The target was a ribbon-helix-helix CopG domain protein from Candidatus Methanomassiliicoccus intestinalis: MYRVMLPAELVPKIDKIIHDEQYAGRNDFTVRLIRNYLDEKEERDKISKQYEMFEADKKRRLKESSLDNENEE

We began with this 91-residue minibinder: PEILEETPNRRVIRMKASGIIPFLVQILELVKREAPQSRRAIRGMRNMIDEVLPDVPGADYALVTLQIMPDGRNARLEVVLLTEEEAAALN

Structure prediction before any mutation:
Amino acid sequence: MYRVMLPAELVPKIDKIIHDEQYAGRNDFTVRLIRNYLDEKEERDKISKQYEMFEADKKRRLKESSLDNENEE
Amino acid sequence: PEILEETPNRRVIRMKASGIIPFLVQILELVKREAPQSRRAIRGMRNMIDEVLPDVPGADYALVTLQIMPDGRNARLEVVLLTEEEAAALN
């Protein structure tokens, strides 16, 4: 089960979507909305992966620096 | 979409699972257009779509419930993904 809270003032307009929308992907506007959403999600996922790789590289560099100091002694 | 219940404060709708993402995306765009200041609703819809999207291939139907809360200011949107057997049990 998935759940979200919305402003109740939107319900009459959601009703129009329910009654007017008969089938998914039926017109060009709806297809464009879905495509835009998926493109935005892909970009968010890329940014999150880049950040994870950046943090991993930073930790590796700090570990290497510590090892170098110990070897000098 | 098949309307199973429609009272002043409650809607229950059954649709093929293939229709749930288009439906939710249209609601997200409605929220952005009509209530852009409602950041919680926008984030909530985005999160719902992201969580539902990977589960769609394993489902046959989606059951959508829209319930106006007692405060009259908030509405709860709920989605349940169903197999053919689960959907048949509701009839």

The site had two parts. The target's N-terminal strand paired with the binder's fourth strand, while the target's helices offered hydrophobic side chains, including Ile14, Ile17, Ile18 and Tyr37, to the binder's first helix and sheet. Nobody measured binding here; every structure and outcome came from a prediction model.

Incorporating I49Y was predicted to reduce affinity. Neither residue at this spot in the binder's second helix kept a steady contact with the target, but binder Val25 lost target Tyr37. The larger ring may have disturbed packing indirectly. We kept the starting sequence as the working design.

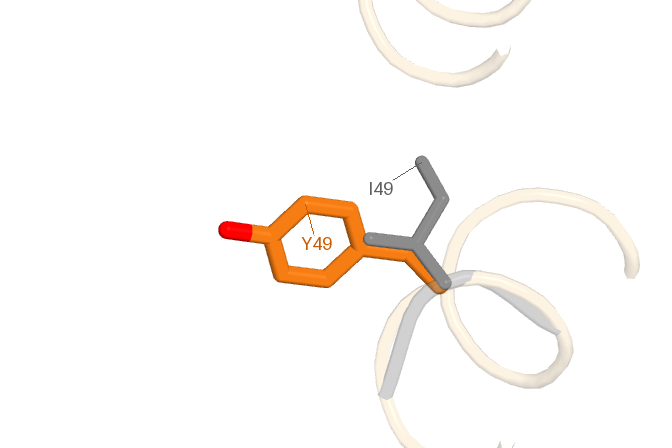
I49Y, with the old binder laid onto the new pose and no target residue near enough to draw; in the close-ups, old side chains are gray, new ones orange and target residues blue. Only one of the repeated predictions is pictured each time, with dashes for its possible hydrogen bonds; the text goes by what most predictions agree on, which may be fewer bonds.

The predicted outcome of R40W, R76T and L81E together was no real change in binding. Binder position 40 stayed off the interface. In the fourth strand, Thr76 still lay against target Arg3 and Met5, without arginine's like-charge pairing, and Glu81 met target Tyr2 as leucine had. The mutant was set aside.

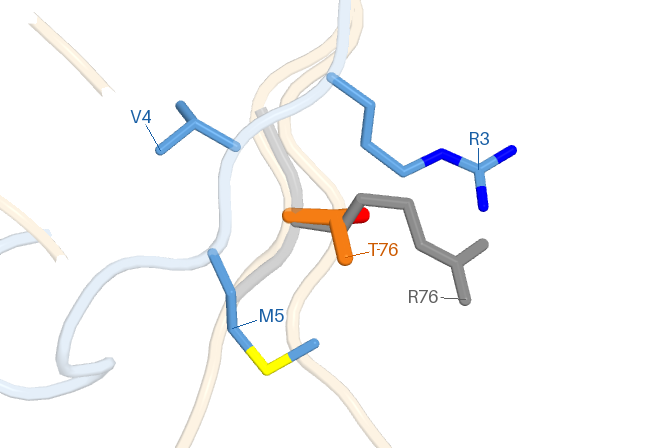
R76T with target Arg3, Val4 and Met5.

With R76Q alone, modelled binding was unaffected. Glutamine also removed the positive charge beside target Arg3 while keeping contact with it and Met5. That apparent repulsion seemed to cost little, so arginine stayed.

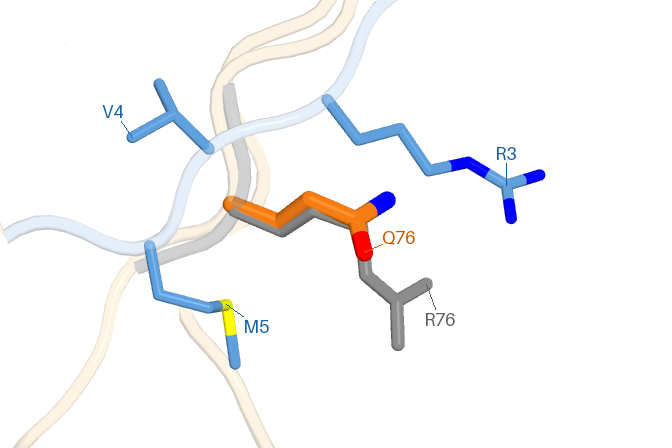
R76Q beside target Arg3, Val4 and Met5.

The mutant with G19Q, V52I and L53H matched the working design in the predictions and was not kept. Binder Gln19 found no steady partner, Ile52 rested on target Tyr2 as valine had, and His53 only grazed that ring. Binder Asp55 lost its hydrogen bond to Tyr2, with no evident penalty overall.

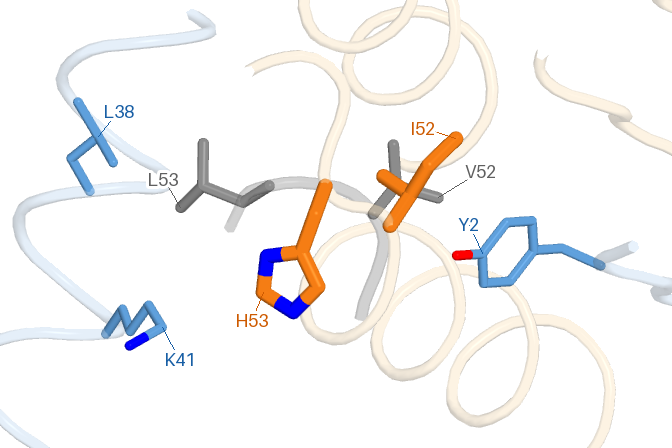
V52I and L53H with target Tyr2, Leu38 and Lys41.

For R73S, L77I and V80M, computed binding was unaltered, and we carried none forward. Binder Ser73 and Ile77 preserved the backbone hydrogen bonds to target Ala8 and Val4, which need no particular side chain. Ile77 also kept the hydrophobic contact with target Val4 and Leu6, while binder Met80 merely brushed target Met1.

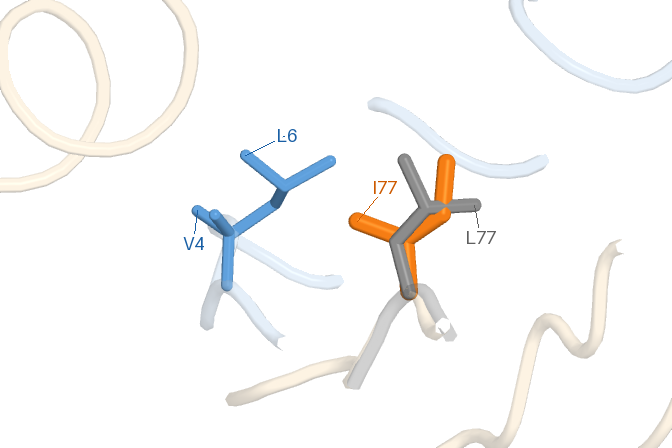
L77I against target Val4 and Leu6.

With E6D, V25P and L81F, the binder was predicted to be far looser, and could not be placed reliably. In the working design, Glu6 hydrogen-bonded to target His19, Val25 met target Tyr37, and Leu81 met target Tyr2. Proline lacks the amide hydrogen a helix uses, making V25P a suspect, but the discarded changes were never separated.

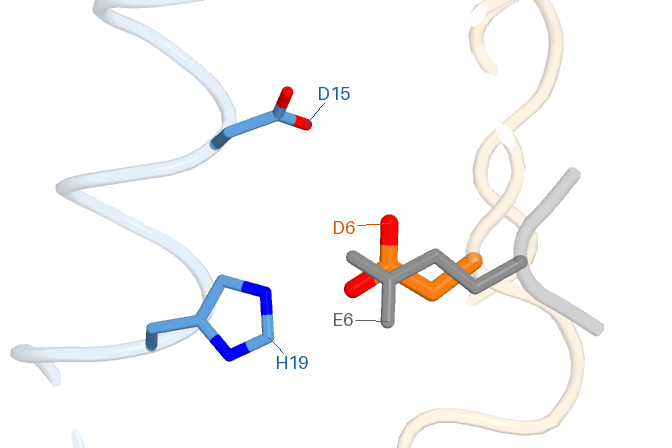
E6D with target Asp15 and His19, the mutant laid onto the earlier design's pose.

Incorporating E51P was predicted to boost affinity. Proline, at the end of the binder's second helix, touched target Tyr2 as glutamate had. The new contacts lay elsewhere: binder Gln26 hydrogen-bonded to target Thr30, binder Lys32 formed a salt bridge with target Glu40, and binder Leu53 reached target Leu38. Perhaps the stiffer backbone seated the binder better against the target's helix. This became the working design.

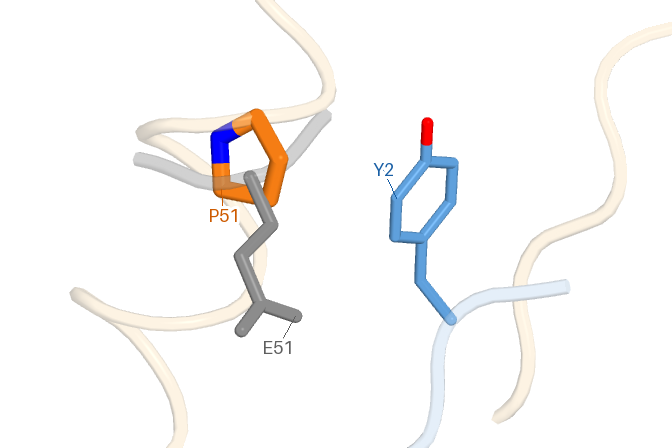
E51P next to target Tyr2.

The computed outcome of M48E was a loss of binding. From the binder's second helix, methionine had covered target Tyr2, Arg3 and Val4. Glutamate lost Arg3 despite its opposite charge, and binder Pro51 lost target Tyr2. A carboxylate probably suited this largely nonpolar patch poorly, and methionine stayed.

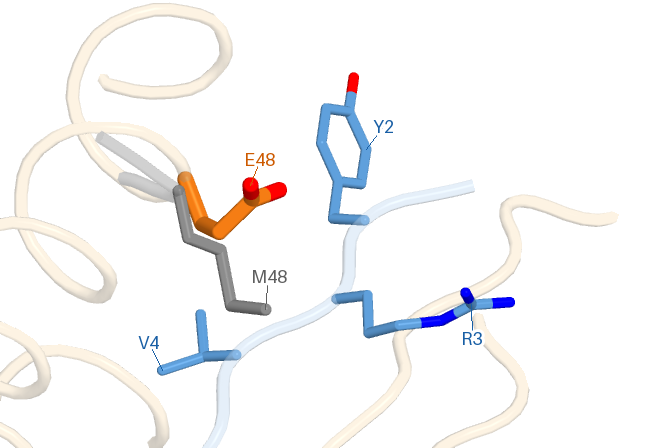
M48E with target Tyr2, Arg3 and Val4.

As for L77F, predicted binding was unaffected. The binder's strand kept its backbone bond to target Val4 and its contact with Leu6. The ring no longer nestled against Val4, but binder Met45 now did, possibly compensating. We retained leucine.

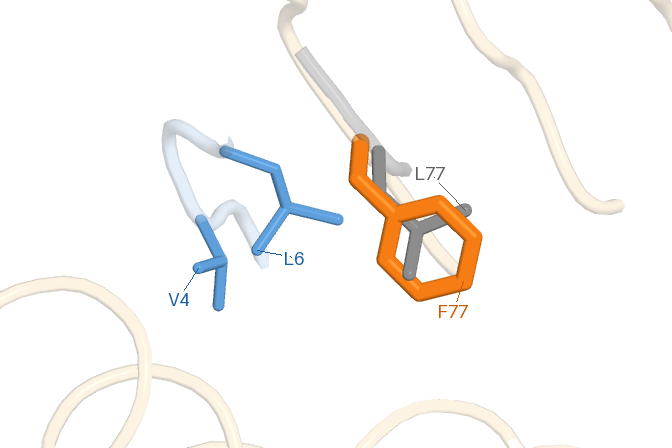
L77F with target Val4 and Leu6.

R76V also tied with the working design in the model and was left behind. Valine touched target Arg3 but gave up Met5. Like threonine and glutamine, it suggested that this binder position was permissive.

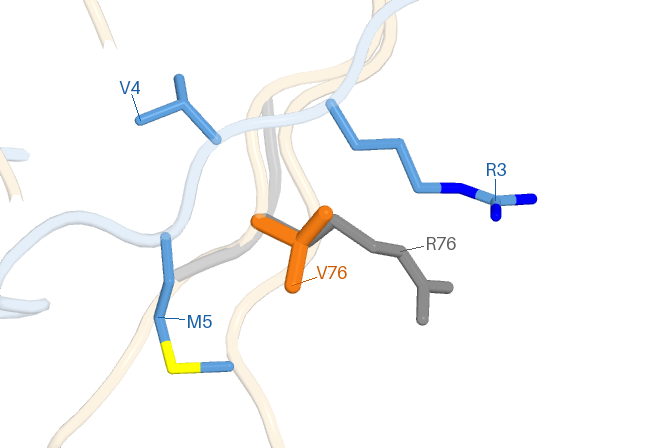
R76V near target Arg3, Val4 and Met5.

Computed binding for G19F was unchanged. Where glycine in the binder's first helix had hardly reached target Tyr23, phenylalanine lay against Tyr23 and Ala24. Binder Ile27 lost target Ile14, however, so one contact may simply have been traded for another. Glycine stayed.

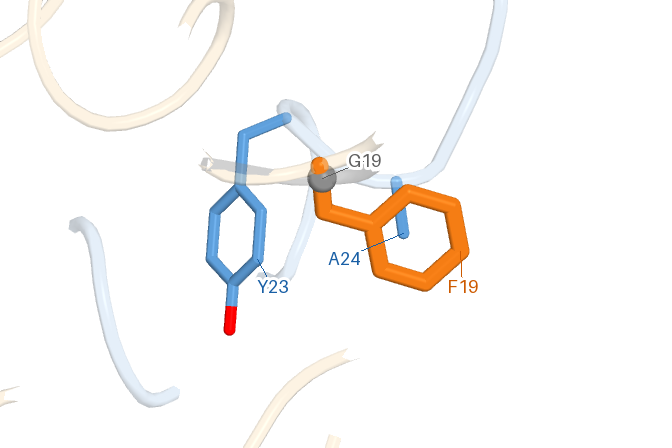
G19F with target Tyr23 and Ala24.

R46V was predicted to leave the binder much looser. Arg46, in the binder's second helix, had made a backbone hydrogen bond with target Tyr37 and lain against target Arg44 despite their shared charge. Valine kept neither, and binder Val25 came away from target Leu33 and Ile34. A short, branched side chain probably could not span the gap, and the change was dropped.

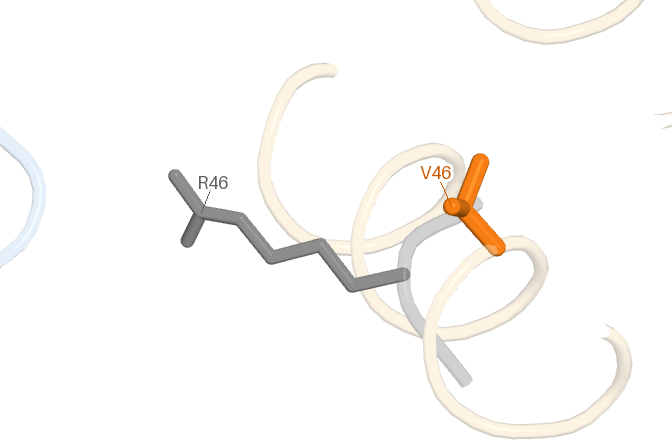
R46V, with the old binder laid onto the new pose and no target residue close enough to show.

Incorporating P1Y, R11G and Q26L was predicted to reduce affinity sharply, and no trustworthy complex emerged. Binder Pro1 had touched target Glu21 and Tyr23, binder Arg11 had formed a salt bridge with target Asp15, and binder Gln26 had hydrogen-bonded to target Thr30. Glycine would remove that salt bridge and might loosen the binder's second strand, but no single change could be blamed. We kept none.

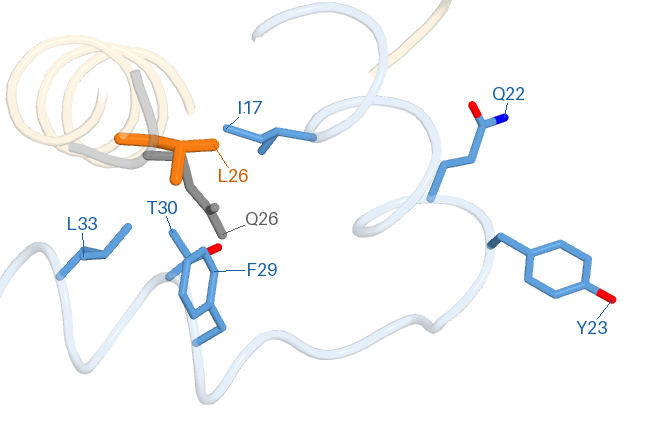
Q26L amid target Ile17, Gln22, Tyr23, Phe29, Thr30 and Leu33.

The predicted outcome of P22G was a gain in binding. Proline in the binder's first helix had pressed against target Tyr23 and Ile34. Glycine only skimmed target Thr30 and Ile34, but its neighbor, binder Ile21, now reached Ile34. Removing the ring may have let the helix settle more comfortably. This mutant became the working design.

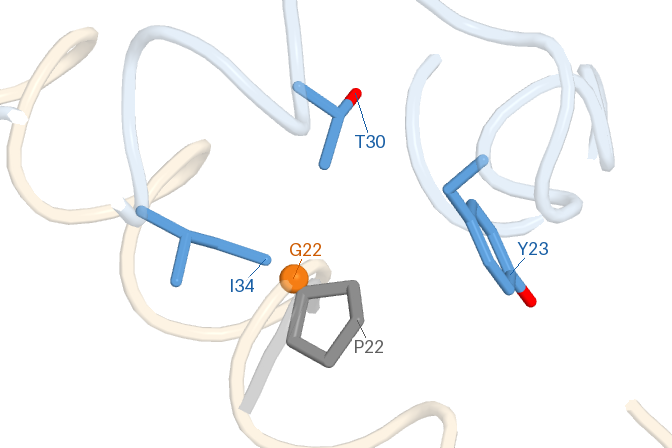
P22G with target Tyr23, Thr30 and Ile34.

With I13L, modelled binding was unaffected. Either isomer, projecting from the binder's second strand, made a hydrophobic contact with target Ile18, so the working design stood.

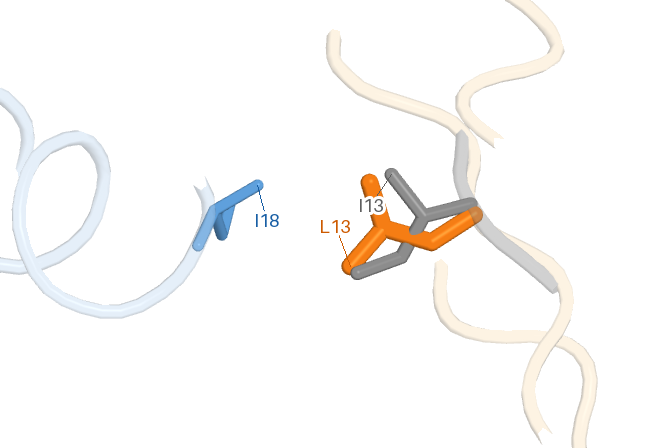
I13L against target Ile18.

The mutant combining I13L, L28Y and R46H outperformed the working design in the predictions and replaced it. Binder Tyr28 kept leucine's contact with target Tyr37 and added a hydrogen bond to target Glu40. Binder His46 lost arginine's backbone hydrogen bond but lay against target Tyr37 and Arg44 without the like-charge pairing, offering a reach valine had lacked. Since I13L alone had been neutral, the gain probably involved Tyr28, His46 or both.

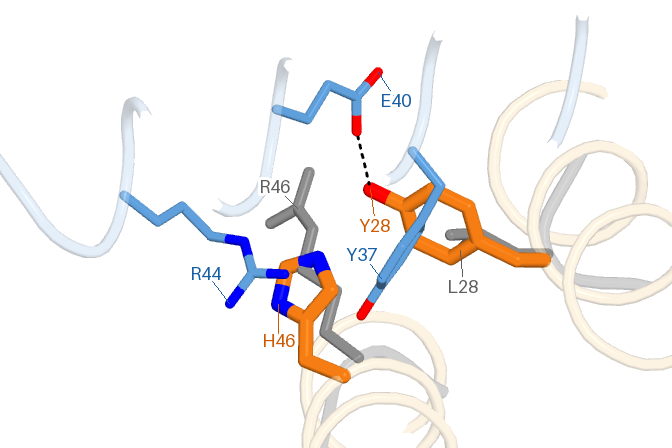
R46H and L28Y with target Tyr37, Glu40 and Arg44.

For P1M, F23K and Q26G, computed binding was tighter. Binder Phe23 had rested on target Ile17 and Ile18. Lysine laid its chain along target Ile18 and Tyr23, while making a hydrogen bond to the Ile18 backbone and a salt bridge with Glu21, a good match for a hydrophobic patch with an acidic rim. Binder Gly26 gave up glutamine's hydrogen bond, by then to target Glu21, and perhaps made room. The binder's first residue shifted from target Glu21 and Gln22 to His19. Credit could not be divided, and all three changes entered the working design.

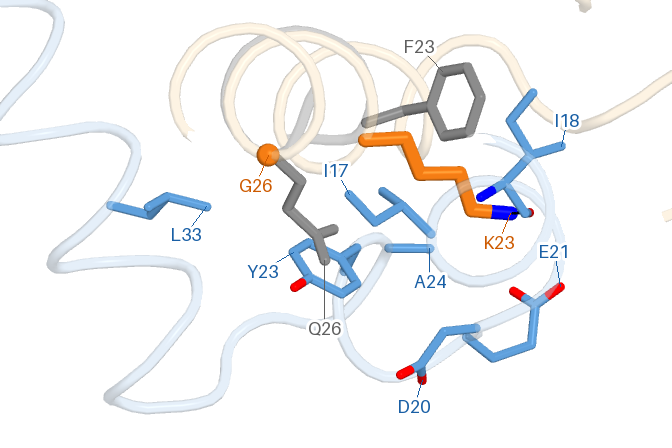
F23K and Q26G with target Ile17, Ile18, Asp20, Glu21, Tyr23, Ala24 and Leu33.

L13A was predicted to be on par with the working design. Alanine lost leucine's contacts with target Ile18 and His19, but binder Met1 and Ile3, respectively, picked them up, which may have covered the loss. Leucine stayed.

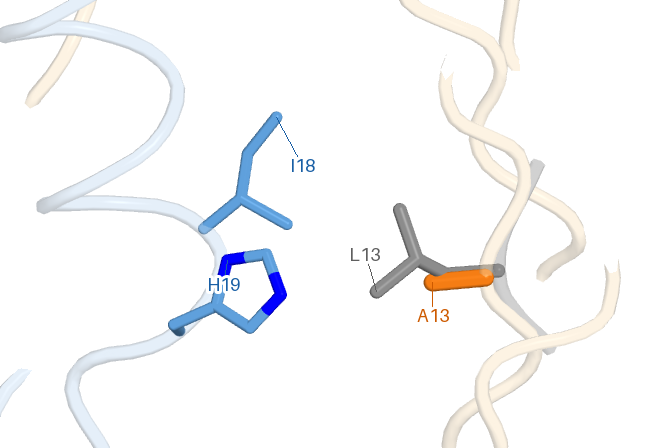
L13A with target Ile18 and His19.

Incorporating R73E was predicted to reduce affinity greatly. This binder loop residue kept its backbone bond to target Ala8, so its own contacts did not explain the drop. Elsewhere, binder Lys23 lost its salt bridge, and binder Val25 and Ile27 lost target Tyr37 and Ile18. Serine had been tolerated here in an earlier combination, hinting that negative charge was the trouble. Arginine stayed.

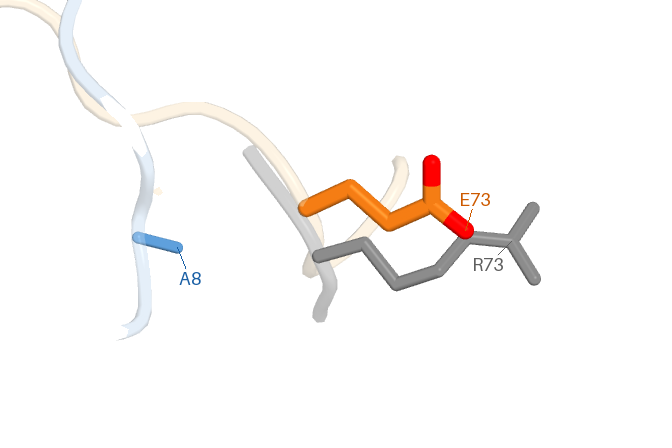
R73E beside target Ala8.

The best design overall carried P1M, I13L, P22G, F23K, Q26G, L28Y, R46H and E51P, and was predicted to bind far better than the start, with a confidently modelled interface: MEILEETPNRRVLRMKASGIIGKLVGIYELVKREAPQSRRAIRGMHNMIDPVLPDVPGADYALVTLQIMPDGRNARLEVVLLTEEEAAALN

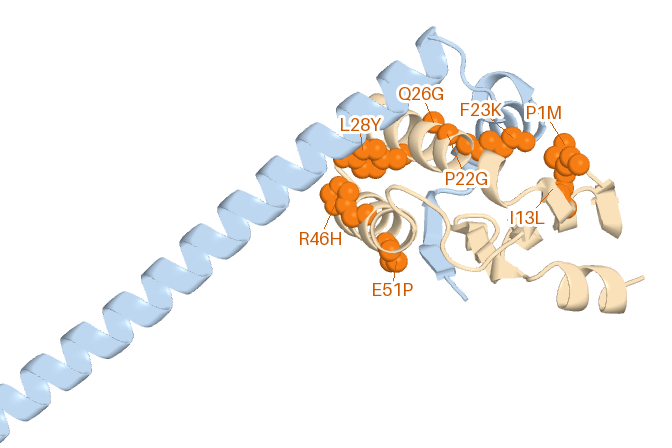
The whole final complex, target pale blue and binder pale orange, with side chains that differ from the start as orange spheres.

So what did this target want? Along its strand, the predictions favored backbone pairing through binder positions 73, 75, 77 and 79, backed by nonpolar Met48 and a hydrophobic residue at 77, with little preference at 76. Against its helices, they favored a hydrophobic center, with binder Ile27, Leu30 and Leu66 around target Ile14, and binder Val25, Tyr28, His46, Ile49 and Leu53 around target Tyr37. At the rim, the preferred design paired binder Arg11 with target Asp15, Lys23 with Glu21, Tyr28 and Lys32 with Glu40, and Asp50 with Arg44, though none of these pairs was tested alone. Proline at 51 and glycine at 22 each helped by themselves, apparently by improving other residues' fit.

The predictions disfavored glutamate at binder positions 48 and 73, valine at 46 and tyrosine at 49. Proline at 25 and glycine at 11 deserved caution too, although each appeared only alongside other changes.